# Designing a minibinder for ubiquitin-conjugating enzyme E2 J2

The target is ubiquitin-conjugating enzyme E2 J2 from a protostome animal, a member of the enzyme family that carries ubiquitin for attachment to other proteins. The binding site takes in the helix near its N-terminus and several neighbouring loops.

Target sequence: MEIPVGIATRRLQQDYLGIIKDPMPYVKAHPLSSNILEWHFAVIGPENTPYEGGIYHGKLLFPSEYPFKPPSISMITPNGRFLCNTRLCLSISDYHPDRWNPAWSVSGLLTFFFSFMLENLITSGSVETTDLEKRTLALCSSEFNLRDPIFCHVFPDLVNVIKKKMENNAVG

Starting binder, 70 residues: MTPEEQARKEAIQDALDEIILKLVGKGNTALARRIYKAKKEYAGDPPLWLKAETAEEVLELFGIDPKKLN

The two are predicted to dock like this:
């Protein structure tokens, strides 16, 4: 017996096709095959930032009322910018439903999140750390991510990149 | 409910979702919310399932002119 497709599922399918058609340069994102309301993303730390060399795994949880209600956003990989495993207070998250615009796609909200991560603005769920602490966490992020079975399942191409880099460093 | 009636109900809801999401994409969030509310009420009220054969007929039942969606 088939379960009817809800509006959130239909919109998230459209959002995914939009990401495939126009990929984000520093963010990879994919729904779980078992639950389209749960997405995982990976932020690639840009050059000339304290996040350079880091890969930061995070999660979006969508309500059944999406796109009329925003998702929650949380980070998994230690990053020095946000507390891990904690709902982040952002204008595009479920912390501020009155500021949410239903026209925001997953690509739009993740692009906003990426830009916000690079800024120094403080919100509920941010942490204060030095650039050195962030750079240390960036170096540790790859090994952290390889220990997460969801990361490895969702982002096999990133796993291959990480493993190849580790093989080269082991020689050196 | 017959399999035919269940299939029609599901097809109507899919068509309404497509209309809703198109309106969201055009920035007409107010109308999209009205139709979303109407869809939920339609889906939860079995007598309404028999009164409509199309998404347009559901819109008319809830006072929404299907010709003014564009």
């Amino acid at each position: 017996m088939e379960i009817p497709v809800g509006i959130a599922t239909r919109r998230l399918q459209q959002d995914y096709l939009g990401i495939i058609k126009d990929p984000m340069p520093y963010v990879k994102a994919h729904p779980l095959s078992s639950n389209i309301l749960e997405w995982h993303f990976a932020v690639i730390g840009p050059e000339n930032t304290p996040y350079e060399g880091g890969i930061y795994h995070g999660k979006l949880l969508f309500p059944s009322e999406y796109p009329f209600k925003p998702p929650s956003i949380s980070m998994i990989t230690p990053n020095g910018r946000f507390l891990c495993n904690t709902r982040l207070c952002l204008s595009i998250s479920d912390y501020h439903p009155d500021r949410w615009n239903p026209a925001w796609s997953v690509s739009g909200l993740l692009t906003f999140f990426f830009s916000f991560m690079l800024e120094n603005l403080i919100t509920s769920g941010s942490v204060e750390t030095t650039d050195l602490e962030k750079r240390t966490l960036a170096l540790c992020s790859s090994e952290f991510n390889l220990r997460d079975p969801i990361f490895c399942h969702v982002f096999p191409d990133l796993v291959n990149v990480i493993k190849k880099k580790m093989e080269n460093n082991a020689v050196g | 409910m017959t399999p035919e009636e269940q299939a029609r109900k599901e097809a109507i809801q899919d068509a309404l979702d497509e209309i809703i999401l198109k309106l969201v994409g055009k920035g007409n969030t107010a109308l999209a919310r009205r139709i979303y509310k109407a869809k939920k009420e339609y889906a939860g009220d079995p007598p309404l399932w028999l009164k409509a054969e199309t998404a347009e007929e559901v819109l008319e039942l809830f006072g929404i002119d299907p010709k003014k969606l564009n």

The target's helix supplies I7, R10, R11 and Q14, while its loops supply residues including V5, P67, F68, P102 and A103. The starting binder meets this surface with D17, I20, L21 and V24 on its first helix, and T29, A32, R33 and Y36 on its second.

All structures here are predicted, and every verdict on binding is computed from them rather than measured. Each step mutates the working design, the best binder so far, and is compared with it.

## T29W and K39I

True or false: T29W with K39I would boost the binder's predicted affinity? False; it falls sharply. Binder T29 rests against target P102, and binder K39 only grazes target I7. The variant has no reliable docked structure, so its contacts are unknown. Tryptophan may be too bulky beside P102, but K39I could also contribute. Both are dropped.

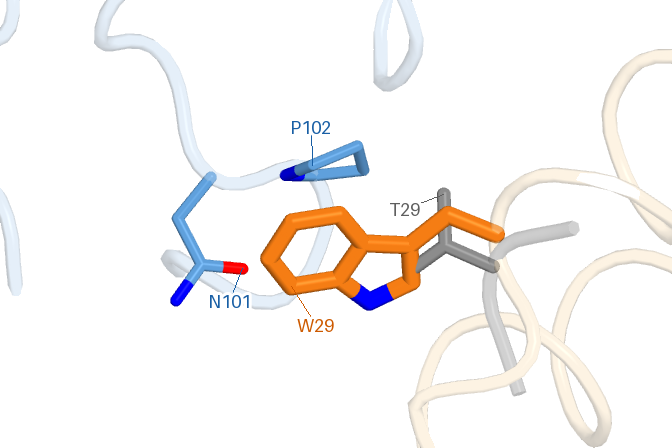
T29W near target N101 and P102, with the old side chain in gray, the new one in orange and target residues in blue. Throughout, dashed lines are the polar contacts of just the one model drawn; the text follows the consensus of the predictions, so the two can differ.

## E10L, D14V, E18I and L21R

Is modelled binding gained or reduced with E10L, D14V, E18I and L21R? Greatly reduced, and the binder can no longer be placed with confidence. Binder L21 nestles among target I7, R10, R11 and P67, so arginine there would bring positive charge close to two target arginines. The other mutations remove lightly contacting acids, two of them near target R10. Either change could hurt, and none of the four is kept.

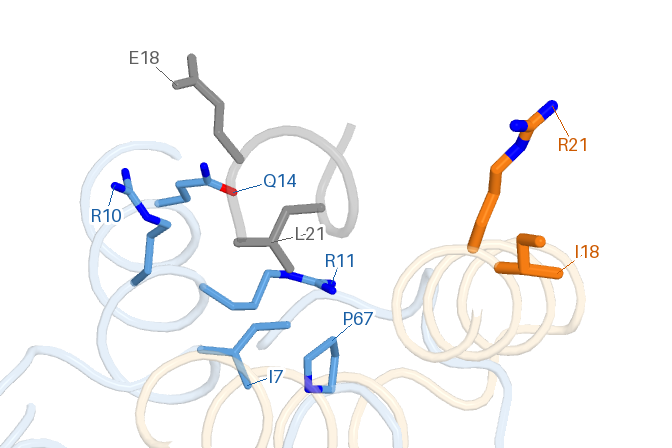
L21R and E18I laid onto the earlier design's pose, with target I7, R10, R11, Q14 and P67.

## D14E, E18N, T29V and V58M

Do D14E, E18N, T29V and V58M give better predicted affinity than the working design has? Yes, better affinity. Binder D14 only brushes target V5 and R10, whereas the longer E14 lies against R10 and forms a salt bridge. Binder D17 gains a salt bridge to the same arginine.

Elsewhere in the binder, N18 stays in light contact with target R10, V29 keeps the contact with target P102, and position 58 remains off the interface. The new charge pairing is a plausible cause, though no mutation is tested alone. All four enter the working design.

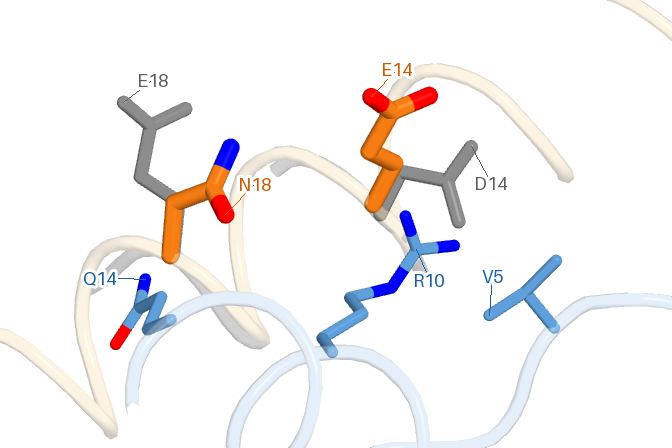
D14E and E18N beside target V5, R10 and Q14.

## E14D and L21I

Is predicted binding enhanced by the E14D and L21I variant? No, diminished. Aspartate at binder position 14 retains the salt bridge to target R10 this time. Binder I21 still meets target I7, R10 and R11, but loses leucine's contact with P67. That suggests leucine's shape fits better, although E14D may share responsibility. E14 and L21 stay.

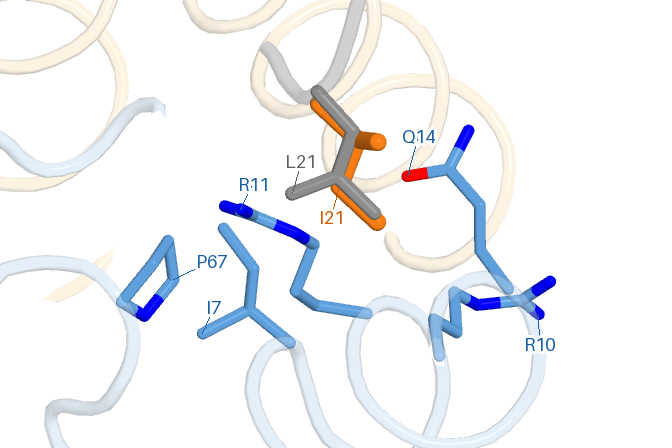
L21I among target I7, R10, R11, Q14 and P67.

## A15G and G25E

Are A15G and G25E together a predicted gain, a loss or a wash? A wash. Both positions lie in the binder's first helix, and neither has a lasting contact with the target before or after, which fits the level result. The working design is unchanged.

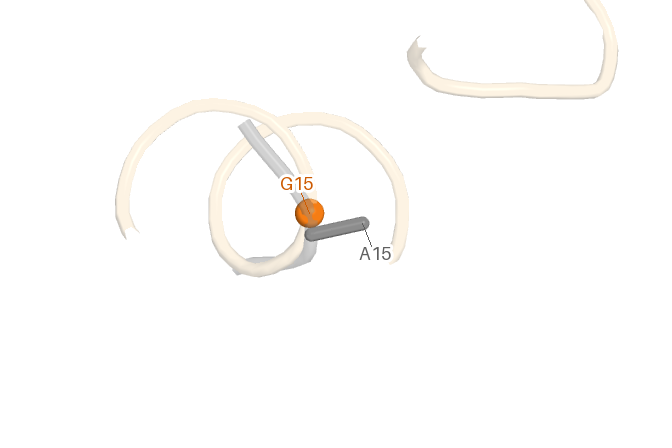
A15G, with no target residue close enough to be drawn.

## Y36S

What is the expected affinity change for Y36S? A decrease. Binder Y36 reaches from the second helix to both target I7 and F68, while serine contacts only F68. The large ring probably helps by covering the two hydrophobic side chains at once. Tyrosine stays.

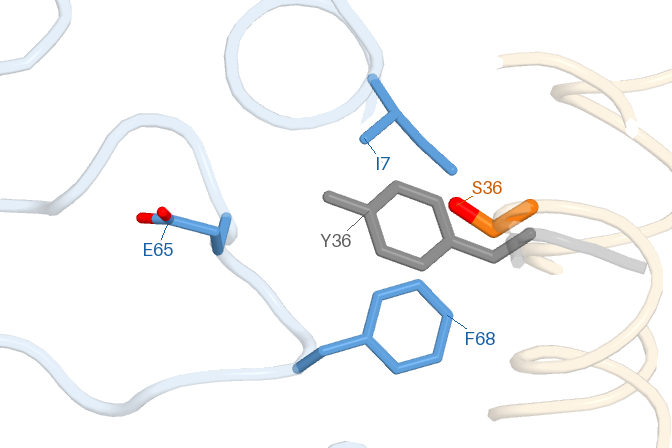
Y36S near target I7, E65 and F68.

## Q13A

True or false: Q13A would raise the computed affinity? False; it stays about level. Binder position 13 is next to E14 in the first helix, but neither glutamine nor alanine there engages the target consistently. The mutation is not carried forward.

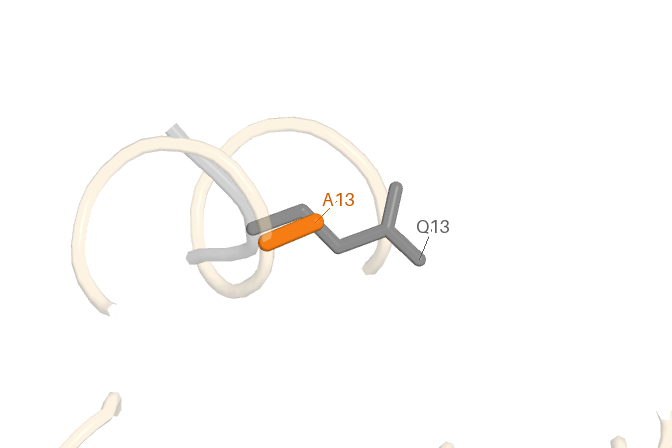
Q13A, with no target residue near enough to appear.

## V24I and E41K

Do V24I and E41K strengthen or weaken modelled binding? They strengthen it. Binder I24 touches the same target residues as valine did, F68, P102 and A103, and its extra carbon may fill that hydrophobic patch more fully. E41K reverses a charge on the binder's second helix without making a steady target contact. Their effects cannot be separated, and both join the working design.

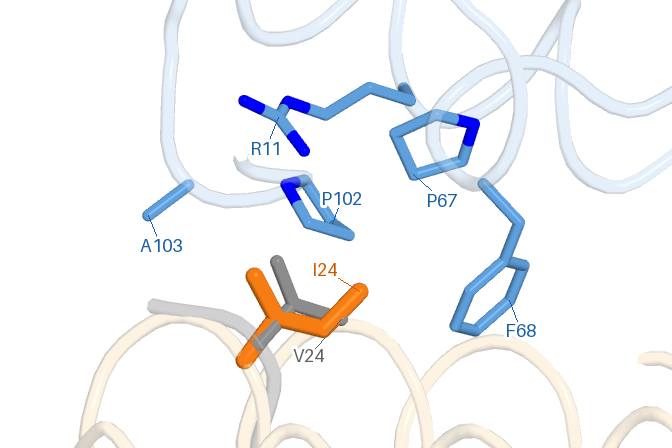
V24I with target R11, P67, F68, P102 and A103.

## K39M

Does K39M give better predicted affinity than the working design has? Yes, it does. In the current complex, neither lysine nor methionine at this position in the binder's second helix stays in touch with the target, so the contacts do not explain the gain. M39 is carried forward.

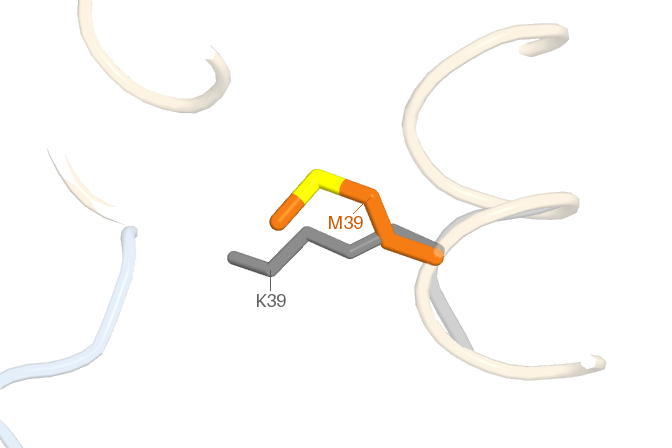
K39M, with no target residue within drawing range.

## E10D and D17S

Is computed binding enhanced by E10D with D17S? No, it is greatly diminished. Binder E10 by now rests on target P4, a contact the shorter aspartate loses. Binder D17 lies against target I7 and R10 and forms a salt bridge with R10, while serine merely skims both. The first helix thus loosens at two points, which may account for the size of the drop. Neither mutation is kept.

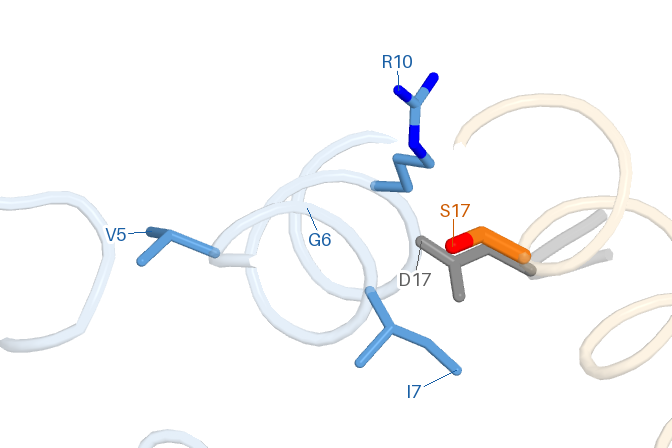
D17S beside target V5, G6, I7 and R10.

## D17N

Is D17N a predicted gain, a loss or a wash? A loss. Asparagine is about the size of aspartate but carries no charge. Binder N17 keeps the contact with target I7 and adds a hydrogen bond to the backbone of target V5, yet gives up the salt bridge to R10. The charge pair appears to be worth more than the new hydrogen bond, and D17 stays.

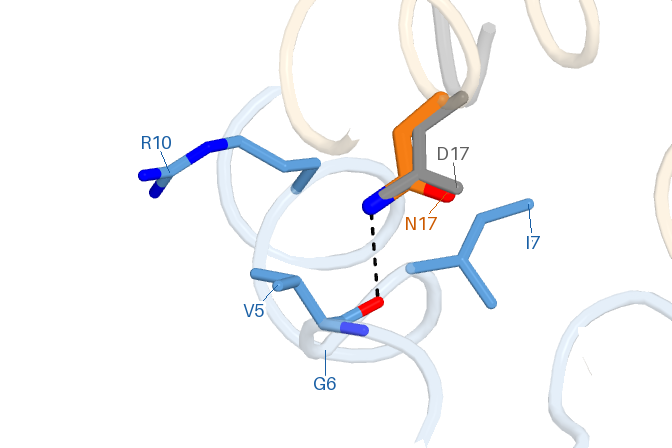
D17N beside target V5, G6, I7 and R10.

## L21F and A32V

How is affinity expected to change with L21F and A32V? It decreases steeply, and no dependable binding pose emerges. Both mutations add bulk where the binder already meets the target: L21 against I7, R10, R11 and P67, and A32 against F68. Crowding at either position is a reasonable guess. Both are discarded.

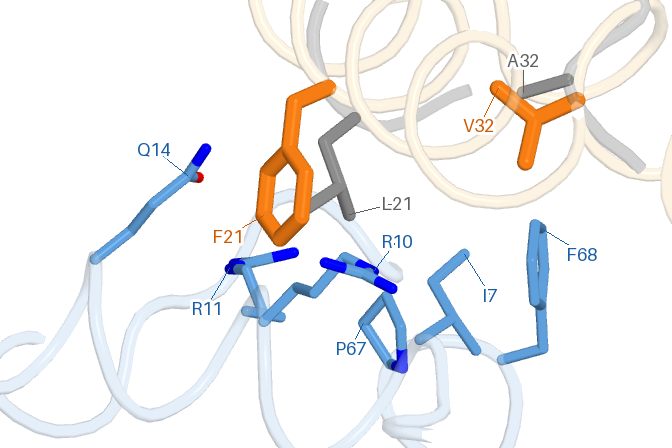
L21F and A32V laid onto the earlier design's pose, with target I7, R10, R11, Q14, P67 and F68.

## R33M and Y36K

True or false: R33M with Y36K would boost predicted affinity? False; it drops a long way, leaving the binder's placement uncertain. Binder R33 and Y36 both lean on target F68, and Y36 also reaches target I7. Losing the ring probably matters, as it seemed to with Y36S, but the share due to R33M is unknown. The working design keeps both original residues.

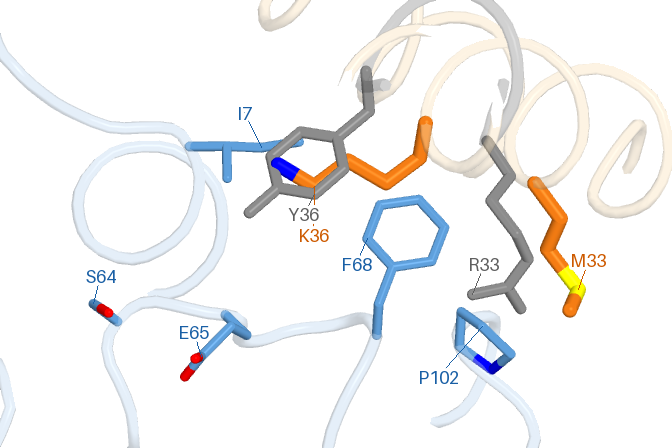
Y36K and R33M near target I7, S64, E65, F68 and P102.

## D17P and R33N

Is modelled binding gained or reduced with D17P and R33N? Heavily reduced, with no trustworthy docked structure. Proline at binder position 17 removes the acid that pairs with target R10 and could kink the first helix. R33N shortens a binder side chain that contacts target F68. Either may contribute, and neither is adopted.

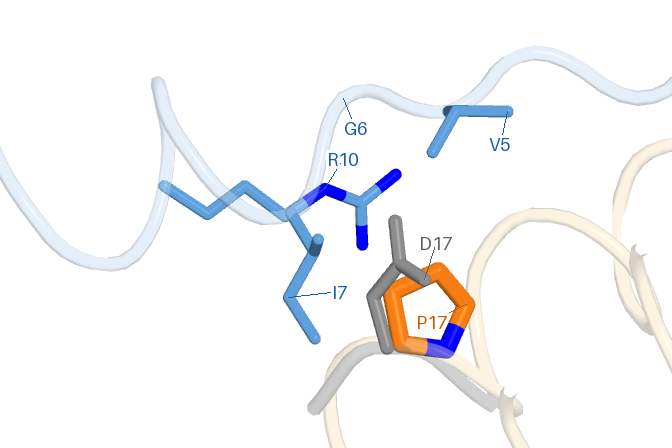
D17P near target V5, G6, I7 and R10.

## A32G and P47A

Do A32G and P47A give better predicted affinity than the working design has? Yes, better affinity. Binder A32 sits against target F68, which glycine only just reaches, and position 47 in the binder's third helix makes no steady target contact with either residue. The contacts offer no clear explanation, although glycine might leave F68 more room. Both mutations are kept.

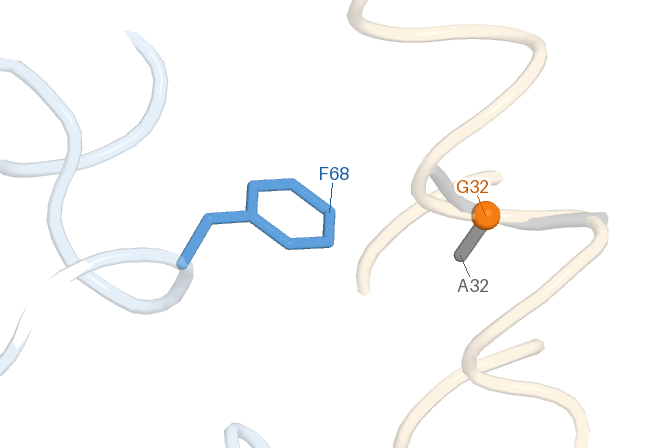
A32G beside target F68.

## The resulting design

The best design overall carries D14E, E18N, V24I, T29V, A32G, K39M, E41K, P47A and V58M. Its predicted binding is far better than that of the starting binder, and its interface is modelled with confidence.

Final sequence: MTPEEQARKEAIQEALDNIILKLIGKGNVALGRRIYKAMKKYAGDPALWLKAETAEEMLELFGIDPKKLN

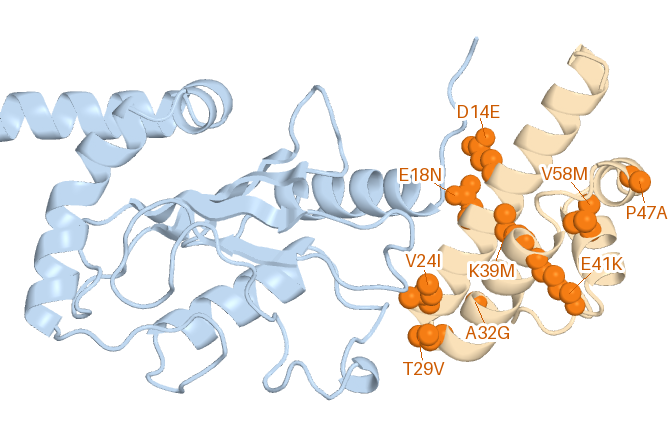
The whole final complex, with the target in pale blue, the binder in pale orange and side chains that differ from the start as orange spheres.

## What this target wants from a binder

The predictions favor acidic side chains facing target R10, supplied by binder E14 and D17. The evidence is clearest at position 17, where even the similarly shaped asparagine weakens predicted binding.

They also favor medium-sized hydrophobic residues along the interface. Binder I20, never varied here, covers target I7 and F68; L21 reaches I7, R10, R11 and P67; I24 meets F68, P102 and A103; and V29 rests on P102. On the binder's second helix, the aromatic Y36 spans target I7 and F68. Binder R33 also contacts F68, though its value is never tested alone, and the favored designs keep position 32 small.

The changes to avoid in the binder are removing the charge at position 17 and losing the ring at position 36. Replacing L21, enlarging position 32 and putting tryptophan at position 29 also look risky, although each appears only alongside other mutations.